Mutating a minibinder against Streptococcus beta-phosphoglucomutase

A tryptophan near the end of the target chain stood out in this binding site, forming a hydrophobic patch with nearby tyrosine, leucine and threonine side chains. The target was Streptococcus beta-phosphoglucomutase, possibly just one domain of it, and the binder was an 80-residue miniprotein. All structures and effects on binding were computed, not measured.

Target sequence: MKGFLFDLDGVIADTASYHFAAWQKLVASHFQKSLPNKLEEATKGVSREDSLKVILNYLNISVTEDEFQKLLDEKISYTLLLWRD

Starting binder: DEVLRRQEAKHGRFTQTLIIMDRNGRLAARIVIEDKNKPEPLIREIDFSGFPAYNPSEEDQRRFKRELKRFVFLAQAEVQ

Each variant was compared with the parent sequence, meaning the best design up to that point.

1. When D60Q was put into the binder, predicted affinity held. This helix position only grazed target F6 as either aspartate or glutamine, so its charge seemed to matter little. D60 stayed.

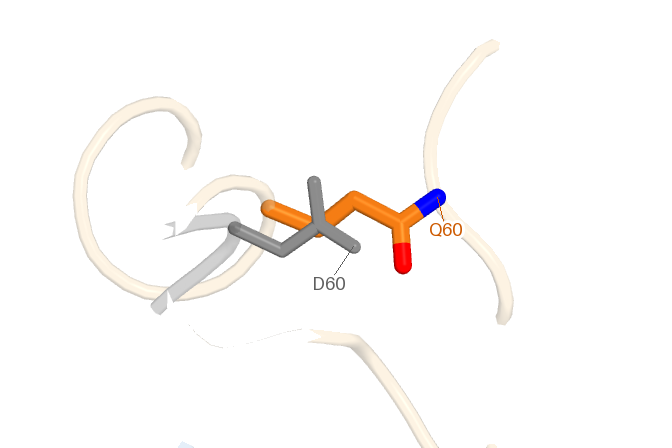
Binder mutation D60Q, with the old side chain gray and the new one orange; target residues, otherwise blue, are too distant to appear. Each close-up shows one of several predicted models, with close polar atoms joined by dashes; a bond that most other predictions lack is treated as absent in the text.

2. The K69F variant was predicted to be a far weaker binder than the parent sequence. The helix lysine had rested against target V11, but the phenylalanine variant could not be placed reliably on the target. A rigid ring may not have fitted where a flexible chain did, though there were no new contacts to confirm this. K69 was retained.

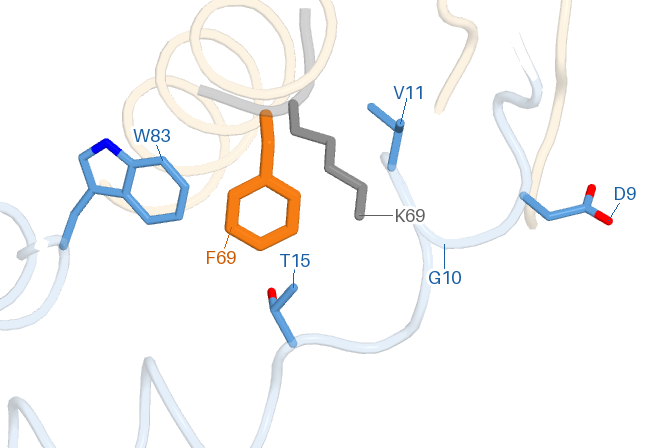
Binder K69F with target D9, G10, V11, T15 and W83.

3. When introduced into the binder, D60E had no appreciable effect on modelled binding. The longer acid brushed target F6 just as lightly as aspartate had, and it was not adopted.

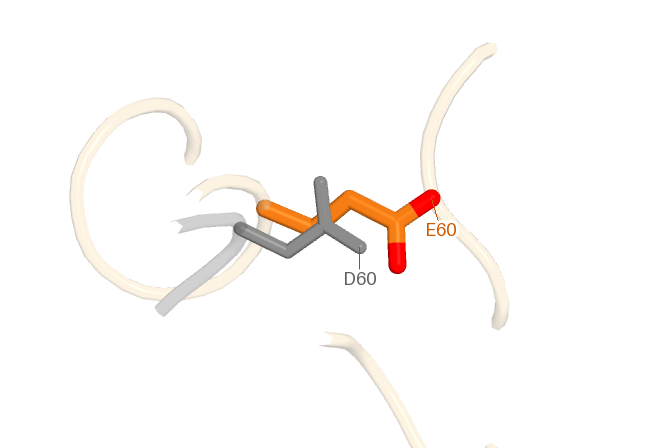
Binder D60E, with no target residue near enough to draw.

4. Per the model, L4R probably did not alter affinity. In the binder's first strand, leucine had lain against target F4, whereas arginine lay against target F6. Binder R5 and I20 lost touch with F4, but P56 moved onto it from F6, and R5 gained a hydrogen bond to the F6 backbone. These exchanges apparently cancelled out, and L4 stayed.

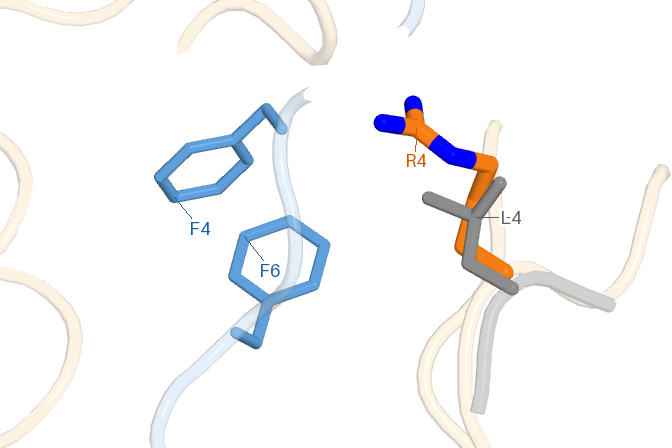
Binder L4R beside target F4 and F6.

5. Against the target, the D35F variant performed worse than the parent sequence in the prediction. Aspartate in the third strand had scarcely reached target S47, and phenylalanine packed against it. However, binder R13 lost its hydrogen bond to S47 and its salt bridge to target D50, while binder F14 came off target V46. New contacts along the binder helix seemingly could not offset this disturbance, so D35 remained.

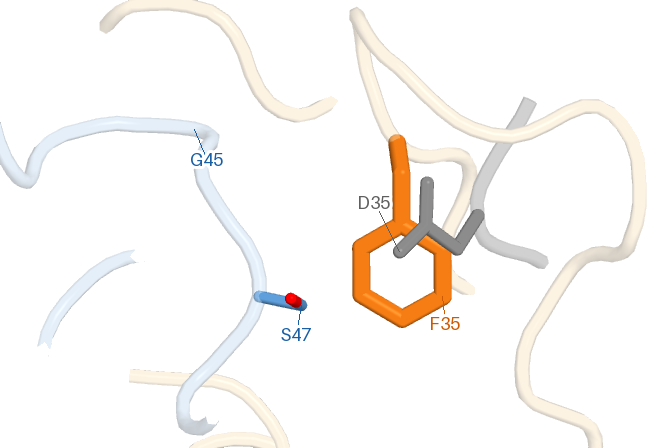
Binder D35F beside target G45 and S47.

6. Owing to R13Q, the modelled complex strengthened. The loop arginine had hydrogen-bonded to target S47 and paired with target D50. Glutamine instead packed against target V46, and its backbone hydrogen-bonded to that of target G45, while binder H11 gained contact with target K44. A close main-chain fit to this target loop may have been worth more than an exposed salt bridge. R13Q was carried forward.

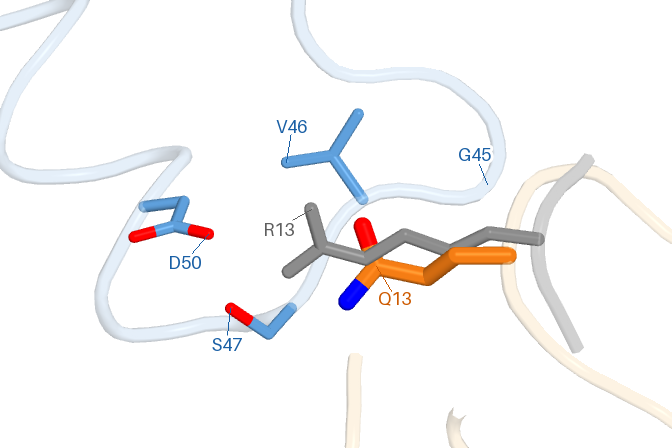
Binder R13Q with target G45, V46, S47 and D50.

7. When F73M went into the new parent sequence, predicted affinity fell sharply. From the binder helix, phenylalanine had spanned target T15, Y18, T79, L80 and W83. Methionine no longer reached Y18 or L80, and binder Q76 lost its hydrogen bond to the backbone of target A13. Polar contacts appeared elsewhere, but a slim, flexible side chain probably could not fill this patch as the ring had. F73 was kept.

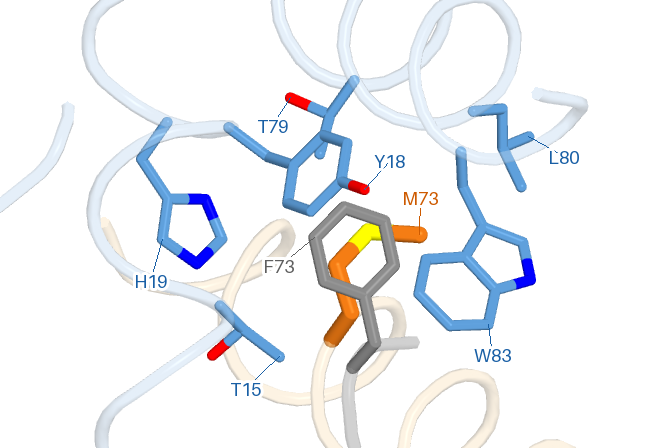
Binder F73M among target T15, Y18, H19, T79, L80 and W83.

8. The F14L variant was a weaker predicted binder than the parent sequence. Phenylalanine in the second strand had covered target G45, V46 and S47. Leucine touched only G45, although it added a main-chain hydrogen bond there, and binder F73 and L74 both lost contact with target L80. Reduced coverage of the target loop was a likely cause, and the mutation was dropped.

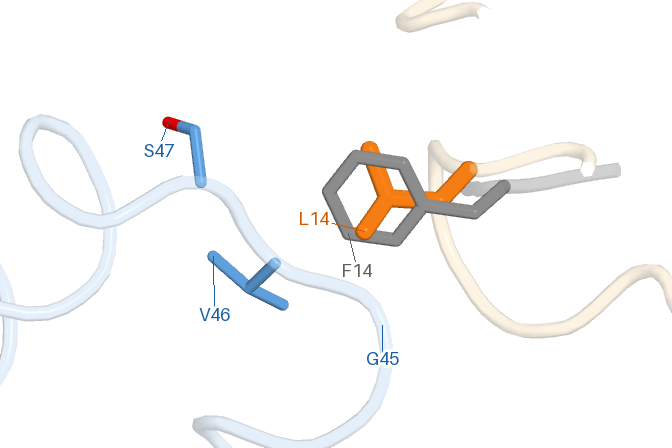
Binder F14L with target G45, V46 and S47.

9. Once introduced, P56F left computed binding essentially unchanged. The loop proline had contacted target F6, and phenylalanine reached target F4 as well. The contacts did not explain why this extra aromatic packing brought no benefit. P56 stayed.

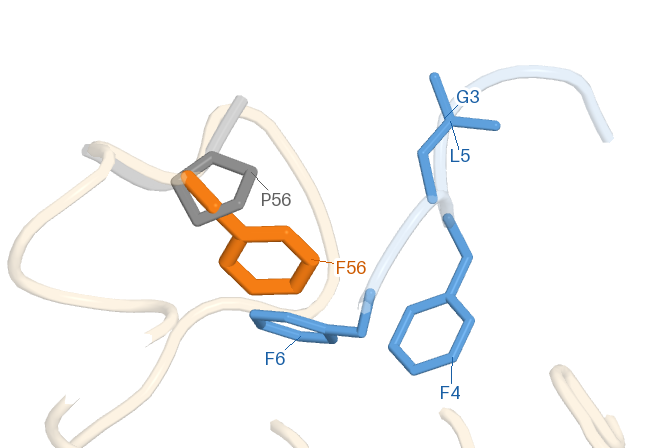
Binder P56F near target G3, F4, L5 and F6.

10. Per the model, F14K probably lowered affinity, and by a large margin. Lysine hydrogen-bonded to the backbone of target G45 but gave up all of the ring's packing on G45, V46 and S47. Neighbouring binder Q13 also lost its hold on G45 and V46. As with leucine, a hydrogen bond seemed a poor substitute for a broad nonpolar face, and F14 was retained.

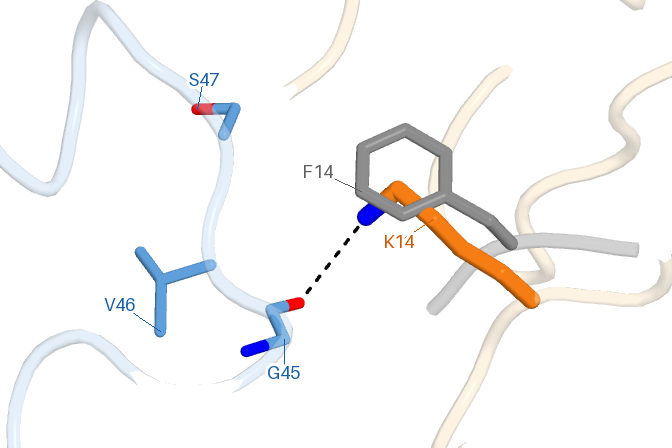
Binder F14K with target G45, V46 and S47.

11. The D60Y variant was predicted to perform on par with the parent sequence. Like aspartate, tyrosine merely skimmed target F6, with some reshuffling nearby, including the loss of binder P56's contact with F6. Amide, acid and aromatic replacements had now behaved alike, suggesting a position on the fringe of the interface. D60 remained.

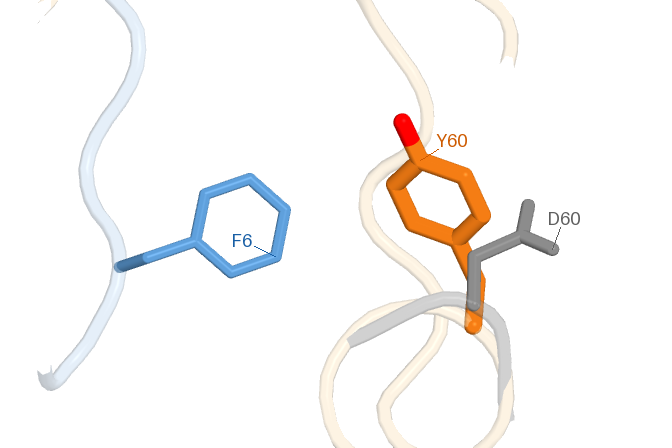
Binder D60Y near target F6.

12. With Q13L, the modelled complex weakened greatly. Leucine packed against target V46 and S47, but the main-chain hydrogen bond to target G45 disappeared and the binder shifted on the target. In its first strand, Q7 and A9 left target I12, while L4 and R6 replaced R5 against target L8. Since both arginine and glutamine did better, a polar residue here may have helped keep the binder seated. Q13 stayed.

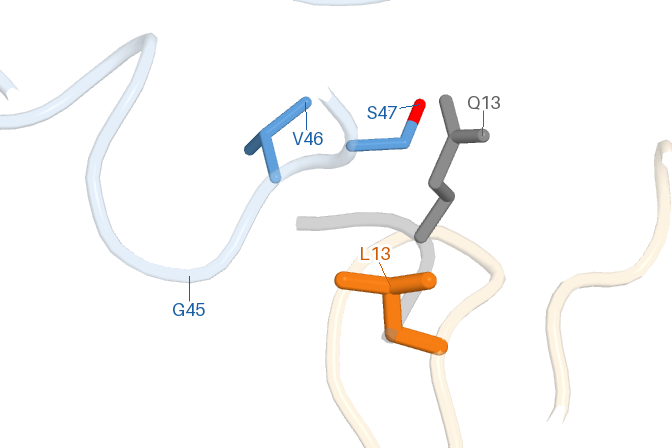
Binder Q13L with target G45, V46 and S47, the old binder superimposed on the new pose.

13. When Q80L was put into the binder, expected affinity held. Either terminal residue lay against target H19 and hydrogen-bonded to target K75 through its own backbone, which probably explained the tolerance. Gains and losses elsewhere appeared to balance, and Q80 was kept.

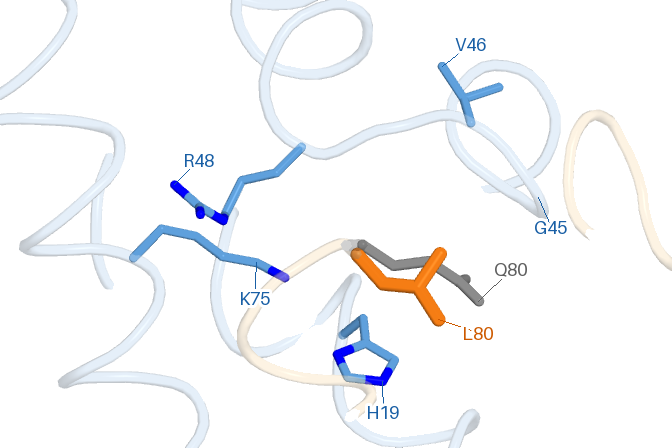
Binder Q80L with target H19, G45, V46, R48 and K75.

14. The L74I variant was a stronger predicted binder than the parent sequence. Both isomers packed from the binder helix onto target L80, and no other contact changed, so the contacts offered no explanation. Isoleucine branches closer to the backbone and may simply have fitted more snugly. L74I joined R13Q in the parent sequence.

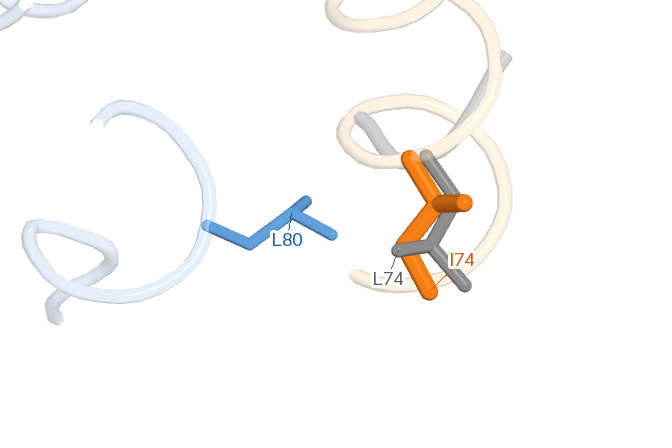
Binder L74I beside target L80.

15. When introduced into this updated parent sequence, F14L again impaired predicted binding. Leucine once more packed on target G45 and formed a main-chain hydrogen bond with it, while abandoning V46 and S47. This time the contacts with target L80 survived, which pointed to lost loop coverage as the likelier shared cause, although binder Q7 also left target I12 on both occasions. F14 stayed.

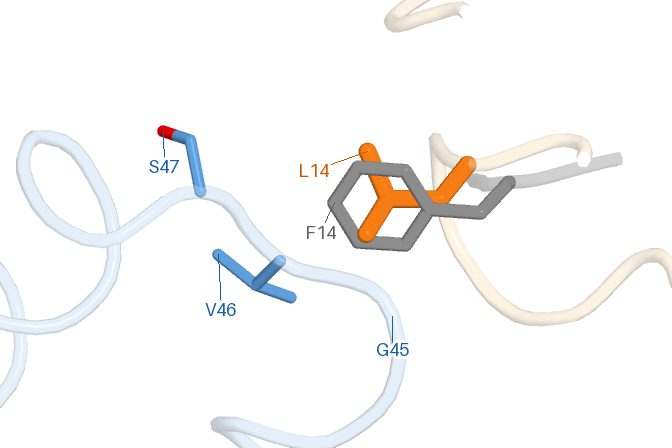
Binder F14L alongside target G45, V46 and S47.

16. According to the model, L4A probably did not change affinity. Alanine still touched target F4 as leucine had. Together with the arginine result, this suggested that the position did not need a large hydrophobic side chain. L4 was left in place.

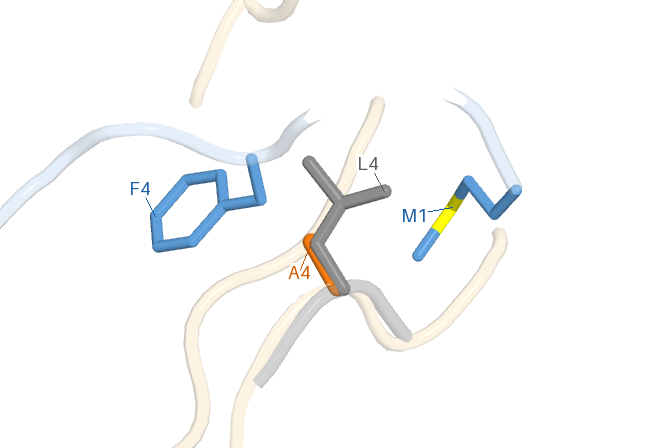
Binder L4A near target M1 and F4.

The best design overall carried R13Q and L74I. It was predicted to bind far better than the starting binder, and its interface was modelled with confidence.

Final binder: DEVLRRQEAKHGQFTQTLIIMDRNGRLAARIVIEDKNKPEPLIREIDFSGFPAYNPSEEDQRRFKRELKRFVFIAQAEVQ

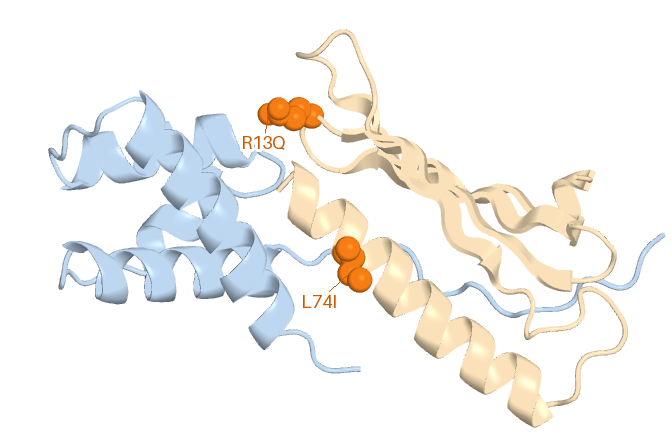
The whole final complex, with the target pale blue, the binder pale orange and the side chains changed by R13Q and L74I as orange spheres.

For this target, the predictions favored aromatic rings at binder positions 73 and 14. F73 covered the target patch around Y18, L80 and W83, supported by isoleucine rather than leucine at position 74. F14 lay across the target's G45 to S47 loop, where glutamine at binder position 13 allowed main-chain pairing and outperformed arginine and leucine. Binder position 69, against target V11, did far better with lysine than with phenylalanine. Salt bridges from binder K38, K65 and R66 to target E49, D7 and D85, respectively, also featured in the final model, but those positions were never varied.

The predictions argued against replacing either ring with a nonaromatic side chain, placing leucine at binder position 13, or adding a bulky ring at 35 or 69. Binder positions 4, 56, 60 and 80 accepted every mutation tried, but none offered a predicted gain.